Target, dolichyl-phosphate beta-glucosyltransferase from Candidatus Moranbacteria: MTSSKIPIQNSMSESKLYLSIVIPAYNEGGRKGKEFRKNLGDIVKYLDKKEISYEVVVVSDGSKDNTVDVAREFSKVIKKLIVIDRKVNRGKWYSVREGYLKARGQFRLLTDADGATSITNMEGFWPLMKKGEDIIIGSRDLKEARILKHQPKWKEFLGNAGNILIQFLVGLRGIEDTQCGFKVLSEKAVREIVSQLKVDRWGGDFEMLALARKMGYKINEVPVVWVDAGQSLVGVSGLGGYGSTLKELLQVKWRMISGQYKY

Starting nanobody, numbered sequentially along the chain: EVQLVESGGGLVQPGRSLTLSCAASGFTFSIYYMTWYRQAPGKQRELVAFIIFEIPVYADSVKGRFTISRDNAKNSIYLQMNSLRPEDTALYYCAAAELSPGTGSRTKDYWGQGTQVTVSS

Predicted starting complex, target first:
Amino acid sequence: MTSSKIPIQNSMSESKLYLSIVIPAYNEGGRKGKEFRKNLGDIVKYLDKKEISYEVVVVSDGSKDNTVDVAREFSKVIKKLIVIDRKVNRGKWYSVREGYLKARGQFRLLTDADGATSITNMEGFWPLMKKGEDIIIGSRDLKEARILKHQPKWKEFLGNAGNILIQFLVGLRGIEDTQCGFKVLSEKAVREIVSQLKVDRWGGDFEMLALARKMGYKINEVPVVWVDAGQSLVGVSGLGGYGSTLKELLQVKWRMISGQYKY
Amino acid sequence: EVQLVESGGGLVQPGRSLTLSCAASGFTFSIYYMTWYRQAPGKQRELVAFIIFEIPVYADSVKGRFTISRDNAKNSIYLQMNSLRPEDTALYYCAAAELSPGTGSRTKDYWGQGTQVTVSS
Repeated sequence: MTSSKIPIQNSMSESKLYLSIVIPAYNEGGRKGKEFRKNLGDIVKYLDKKEISYEVVVVSDGSKDNTVDVAREFSKVIKKLIVIDRKVNRGKWYSVREGYLKARGQFRLLTDADGATSITNMEGFWPLMKKGEDIIIGSRDLKEARILKHQPKWKEFLGNAGNILIQFLVGLRGIEDTQCGFKVLSEKAVREIVSQLKVDRWGGDFEMLALARKMGYKINEVPVVWVDAGQSLVGVSGLGGYGSTLKELLQVKWRMISGQYKY
Repeated sequence: EVQLVESGGGLVQPGRSLTLSCAASGFTFSIYYMTWYRQAPGKQRELVAFIIFEIPVYADSVKGRFTISRDNAKNSIYLQMNSLRPEDTALYYCAAAELSPGTGSRTKDYWGQGTQVTVSS
């Protein structure tokens, strides 16, 4: 950065990515391939306008269809595309860990392959990233979405009760939506937190956030809109629909108590 | 200070179209989400559509007929209302929700005064 711009270009530029887009994928080809292609295209269109360096990391979790082929179609338009073609299904959070750790960006976004949480939700994330926040998660718990959903009061009550129980068990009080698949972690947070995660299937959100809070990280929640390809507001519920993850929550709690994580 | 001003209402025949506008001032438009509500005489206010960033969401009663859009350069949102029906007759309100830049938490709601839409059969 010295006199008349001596370039430190090739290796430094290639290793100094601002954002990595981490996309776990399992059988997102076939009929779903249309949605996956659209999402990847939307990501490219959106990020190219932002004048930032980025990469995309797609992790196929033992897909049996053309998921990997769909991802590789985008090598022509994504300068830095990584496709991890793992032949054995090991679980969504195994793939999330693999993608986060393989990524090289200063910030690393987890997003789903189907585009239900559009890349444009990043508009709420950029200001916090520029401030240097380490953990920013999407929350689907919007007042306006609840109004449109017309959910019965008893179901809302049960969802809220489930959230309180989960928050108590793993120390996540005050987080409205722990399981939204739209989360940004800094390189530092990935290195310190994700490297220690052990849940492979679906409870990884709880493990990651619980460990993060125990380590003293601030967790920032930003509203996001989750919609399917039909542009309908897909039902937004609390953690009530995830009550079957209780076993995973207890495993996380046990690991915390038994000292299996480093703080 | 946040201000929201609606315009574009009027009297129209069934089947016709109107475009409502909401001009916003006093906040960073790109980090707020904005909503159209409507209230018919003697009825409760209902949510019509909202847009967060560039992502629109609609009530079932207007889906396919109404389009919400956003113009950040003009600090405005719009509601294009096509195939209007007598039951769309209402006072239409623009609302905005402010997000804290430091936490992303919702802090405050702002409301416009409303613009009347009348669809006469």

All structures and binding outcomes here were computed, with no measurements behind them.

## Variant 1: V57A and K108Y

With V57A and K108Y present, the binder's hold on the target was predicted to loosen. Val57 in CDR2 had rested against target Leu233, while Lys108 in CDR3 had no stable partner. The variant could not be placed reliably on the target, and neither edit could be blamed alone. The starting nanobody remained the working design.

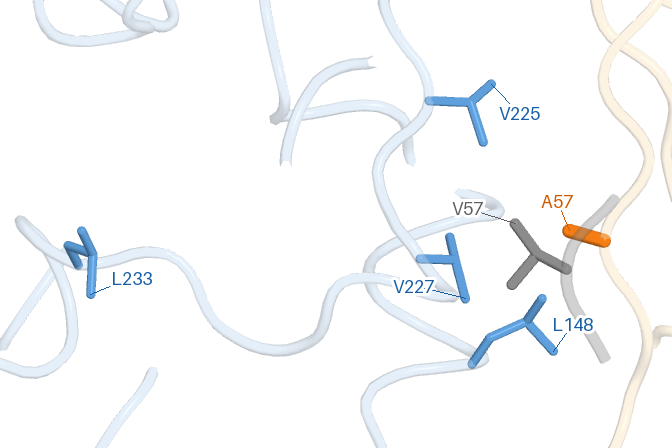
V57A near target Leu148, Val225 and Leu233, with the old side chain gray, the new one orange and target residues blue. Only one of the repeated predictions is pictured each time, with dashes for its possible hydrogen bonds; the description keeps to bonds found in a majority of the models.

## Variant 2: T35R and G104L

Against the working design, the T35R and G104L variant won on predicted affinity. In CDR1, Thr35 had only grazed target Glu144, whereas Arg35 formed a salt bridge with it. In CDR3, Gly104 had made little contact, whereas Leu104 lay against target Ser139, Asp141, Glu176 and Pro223. Nearby, binder Gly102 and Thr103 gained backbone hydrogen bonds to target Glu221, although binder Val57 and Asp109 lost their partners. Both edits were carried forward.

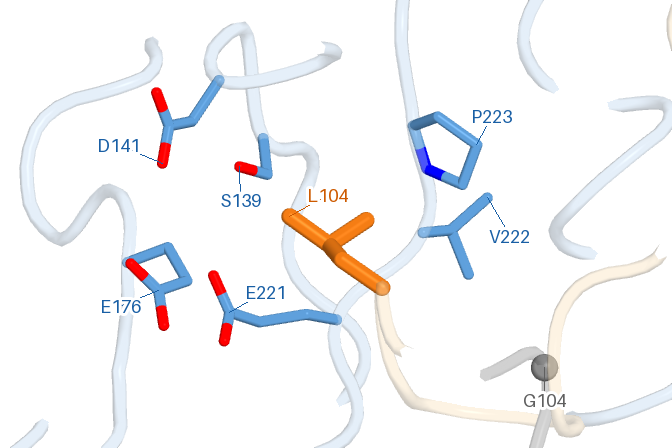
G104L beside target Ser139, Asp141, Glu176 and Pro223, with the old binder laid onto the new pose.

## Variant 3: L104S

L104S pushed predicted binding downward. Ser104 still touched target Pro223 and made a backbone hydrogen bond with Glu221, but it lost leucine's contacts with Ser139, Asp141 and Glu176. The small polar side chain probably covered too little of this surface. Leu104 stayed.

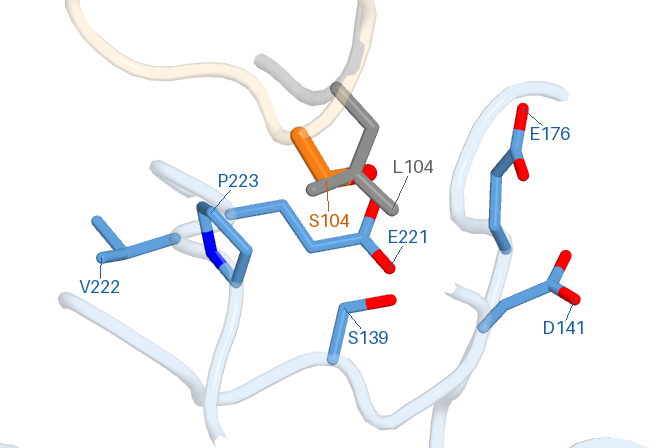
L104S among target Ser139, Asp141, Glu176, Glu221 and Pro223.

## Variant 4: I52Q and L104S

In modelled binding, the I52Q and L104S variant was severely impaired. It replaced Ile52 in CDR2, which had leaned on target Pro223, along with the leucine that shared that partner. No dependable pose emerged. The drop exceeded that of L104S alone, suggesting that glutamine added a cost in this setting. Neither edit was kept.

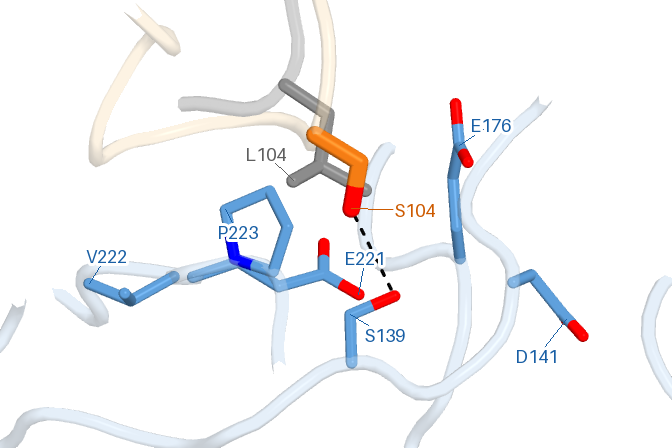
L104S with target Ser139, Asp141, Val222 and Pro223.

## Variant 5: R35T

According to the prediction, the R35T variant bound the target better than the working design. Restoring Thr35 gave up the salt bridge to target Glu144, while binder Val57 regained target Leu233. Arginine may have been too bulky beside a glutamate that other binder residues already engaged. The reversion was kept. The working design now differed from the start only by G104L, which isolated that edit as beneficial.

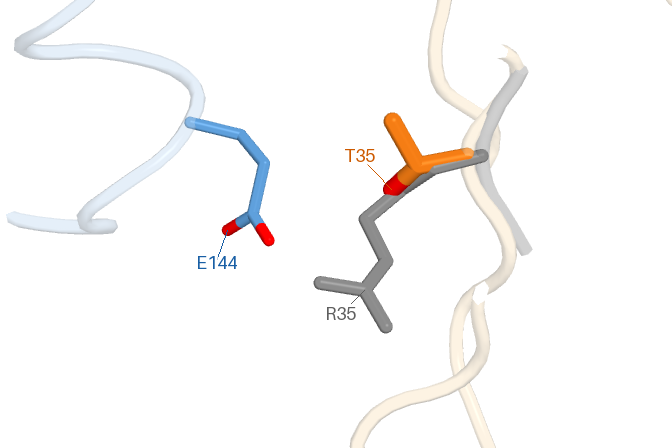
R35T beside target Glu144.

## Variant 6: I52V and G102D

Within the binding loops, I52V and G102D together disfavored predicted binding. The shorter Val52 kept target Val225 but lost Pro223. Asp102 formed a salt bridge with target Lys131, but the backbone hydrogen bonds from binder positions 102 and 103 to target Glu221 disappeared. Binder Leu99 also left target Pro223, while binder Asp109 regained target Lys143. The added charge pairs apparently could not make up for a poorer fit along the target's strand. Both edits were dropped.

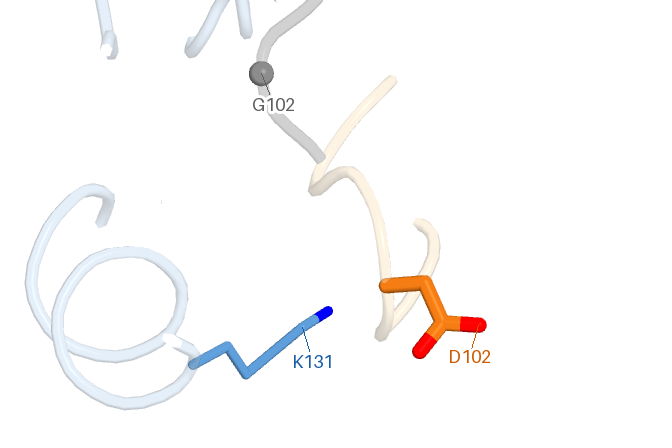
G102D beside target Lys131, with the old binder laid onto the new pose.

## Variant 7: I52Q and V57L

With I52Q and V57L in place, the binder's hold was expected to tighten. Ile52 had touched target Pro223 and Val225; Gln52 kept Val225 and hydrogen-bonded to the Pro223 backbone. Where Val57 had met target Leu233, the longer Leu57 settled against Ala145, Leu148, Lys149 and Val225, a largely nonpolar patch. In CDR1, Phe29 gained target Pro127 and Tyr32 gained target Val222.

Given variant 4, leucine was a plausible source of the gain, but neither edit was tested alone. Both entered the working design.

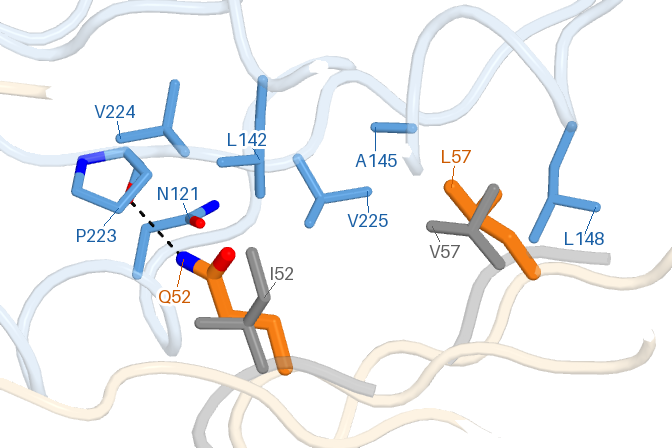
V57L and I52Q among target Ala145, Leu148, Pro223 and Val225.

## Variant 8: D109K

Against the working design, the D109K variant lost heavily on predicted affinity. Asp109 in CDR3 had no lasting target contact, and Lys109 made a salt bridge with target Glu144. However, binder Phe29 lost target Pro127, and binder Tyr32 lost target Gly124 and Val222. Drawing another positive charge toward Glu144 may have shifted CDR1 out of place. Asp109 was retained.

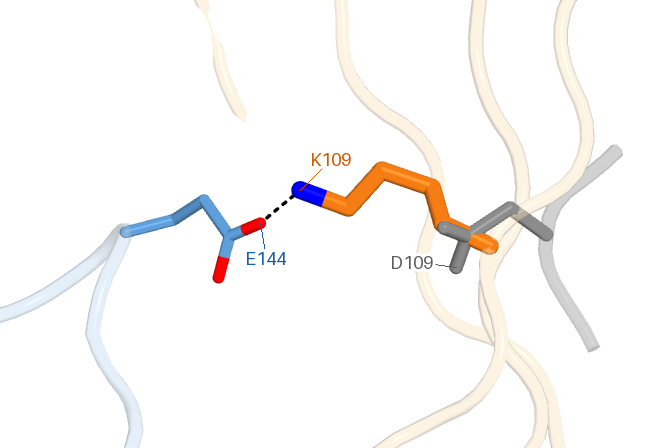
D109K beside target Glu144.

## Variant 9: T103D

T103D pushed computed binding sharply downward. Asp103 preserved threonine's backbone hydrogen bond to target Glu221, but binder Phe29, Phe50 and Leu104 lost target Pro127, Leu148 and Asp141, respectively. A negative charge near the acidic Glu221 and Asp141 may have been repelled, unsettling the wider interface. The edit was discarded.

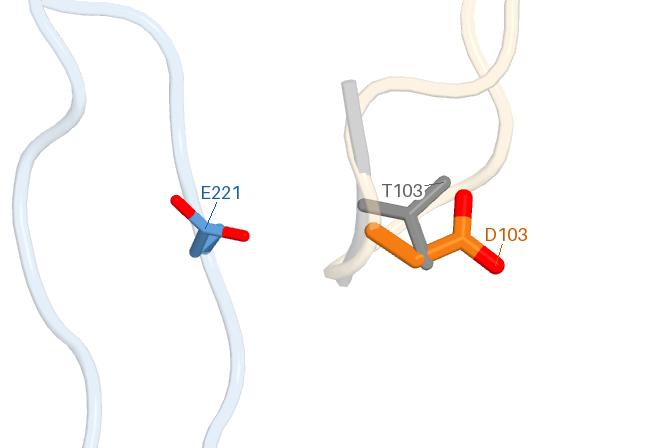
T103D beside target Glu221.

## Variant 10: K108I

For predicted binding, the K108I variant was greatly impaired. Lys108 had made no consistent contact with the target, and the variant's placement was uncertain, so the contacts did not explain the loss. Lys108 stayed.

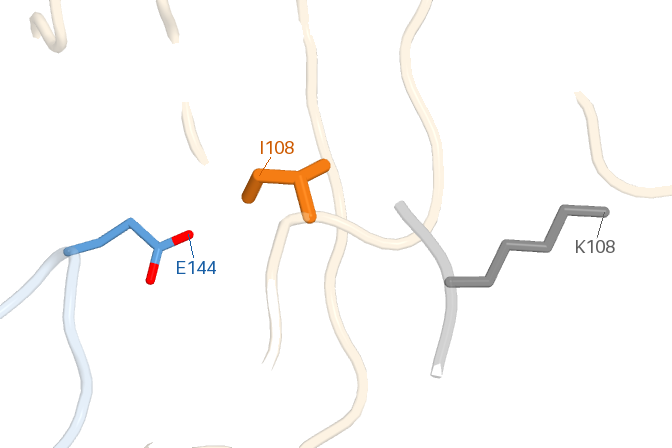
K108I and target Glu144, with the variant laid onto the earlier design's pose.

## Variant 11: R106K

According to the prediction, the R106K variant bound worse than the working design. Lysine kept this CDR3 position's salt bridge to target Glu144, but binder Tyr32 lost target Val222. Charge alone seemed insufficient, perhaps because arginine's longer reach and broad guanidinium group gave better geometry. Arg106 was retained.

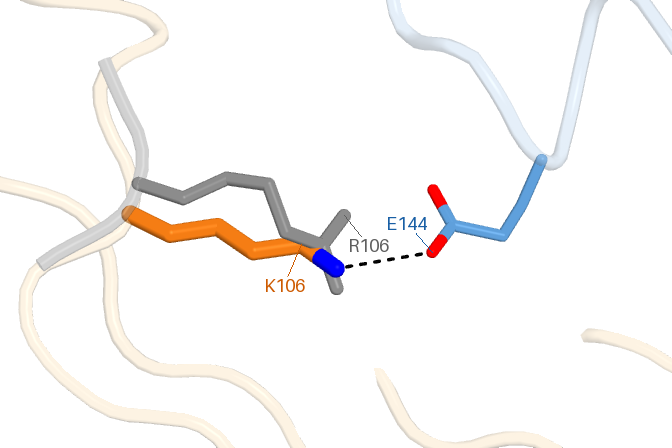
R106K beside target Glu144.

## Variant 12: L104S and T107I

Within CDR3, L104S and T107I strongly disfavored modelled binding. Leu104 had pressed against target Ser139, Asp141, Glu221 and Val222, whereas serine only skimmed that area. Binder Phe29 also lost target Pro127. Neither threonine nor isoleucine at binder position 107 held a steady contact. The result agreed with variant 3, though T107I may have added to the loss. Neither edit was kept.

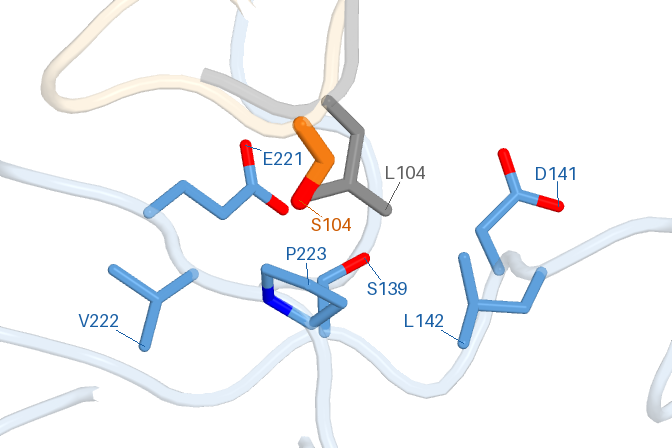
L104S among target Ser139, Asp141, Glu221 and Val222.

## Variant 13: G102T

With G102T present, the binder's hold was predicted to loosen markedly. Thr102 touched target Lys218, but binder positions 102 and 103 lost their backbone hydrogen bonds to target Glu221, and binder Leu104 left target Ser139 and Asp141. The same bonds had vanished with Asp102, suggesting that the loop needed glycine's flexibility or small size to lie along the strand. Gly102 stayed.

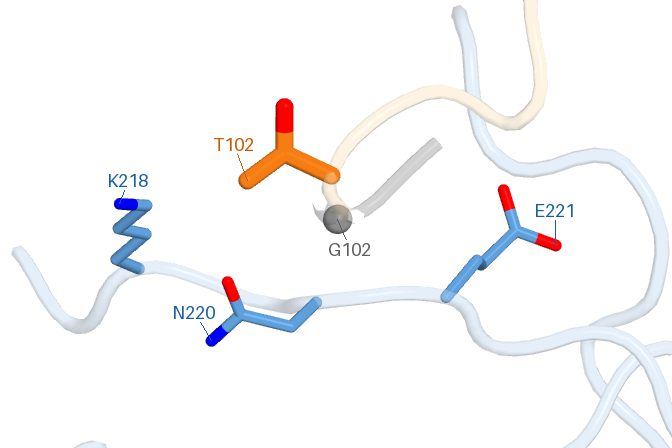
G102T near target Lys218, Asn220 and Glu221.

## Variant 14: L57F and T103K

Together, L57F and T103K drove predicted binding far downward. Phe57 kept target Val225 but lost Ala145, Leu148 and Lys149, as though the rigid ring fitted the patch poorly. Lys103 preserved the backbone bond to target Glu221, while binder Phe29 and Tyr32 lost contacts. The two edits' effects could not be separated, and both were dropped.

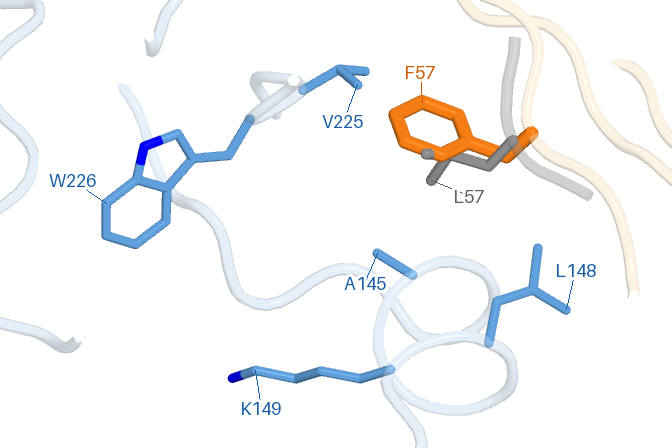
L57F among target Ala145, Leu148, Lys149 and Val225.

## Variant 15: Y33R and I55L

In computed binding, the Y33R and I55L variant was badly impaired. Tyr33 in CDR1 had lain against target Leu142 and hydrogen-bonded to Glu144; Arg33 instead formed salt bridges with Asp141 and Glu144. In CDR2, Leu55 kept isoleucine's contact with target Val225 and added Ser118, Thr120 and Asn121. Binder Phe29 and Tyr32 again lost contacts. The loss of aromatic packing may have outweighed the additions, though neither edit was isolated. Both were discarded.

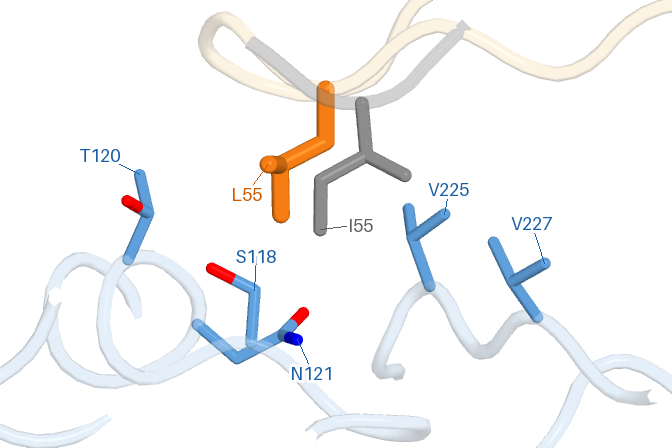
I55L near target Ser118, Thr120, Asn121 and Val225.

## Final design

The best design was variant 7, carrying I52Q, V57L and G104L. It was predicted to bind far better than the start, with moderate confidence in the modelled interface.

Final sequence: EVQLVESGGGLVQPGRSLTLSCAASGFTFSIYYMTWYRQAPGKQRELVAFIQFEIPLYADSVKGRFTISRDNAKNSIYLQMNSLRPEDTALYYCAAAELSPGTLSRTKDYWGQGTQVTVSS

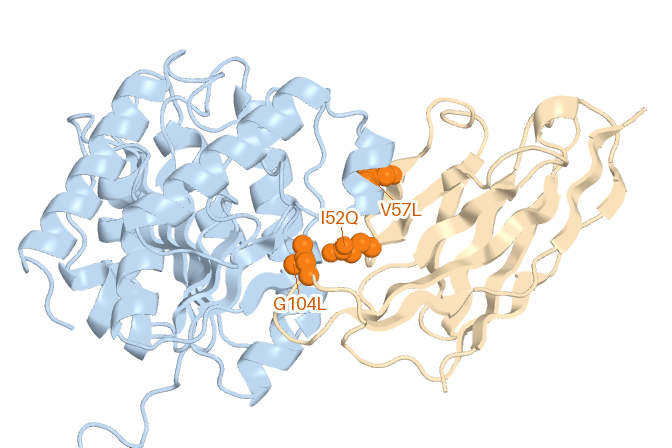
The final complex, with the target pale blue, the binder pale orange and the side chains changed by I52Q, V57L and G104L as orange spheres.

## What this target wants

The predictions favored a CDR3 lying along the target strand at Glu221 to Pro223. Binder Gly102 and Thr103 supplied backbone hydrogen bonds, and Leu104, the best-supported gain, covered the adjoining surface better than glycine or serine. In CDR2, they favored aliphatic Leu57 on the patch around target Leu148 and Val225, paired with Gln52 bonding to the target backbone.

Around target Glu144, the preferred binder residues were aromatic Tyr33, small Thr35 and Arg106 as the salt-bridge partner, with nonpolar Leu47 and Phe50 alongside, though those two were never varied. Contacts from binder Phe29 and Tyr32 were often missing in the poorest variants.

The predictions argued against a side chain at binder position 102, an acid at 103, replacement of Lys108, and extra positive charges near target Glu144. New salt bridges repeatedly failed to improve predicted binding when existing packing or backbone pairing was lost.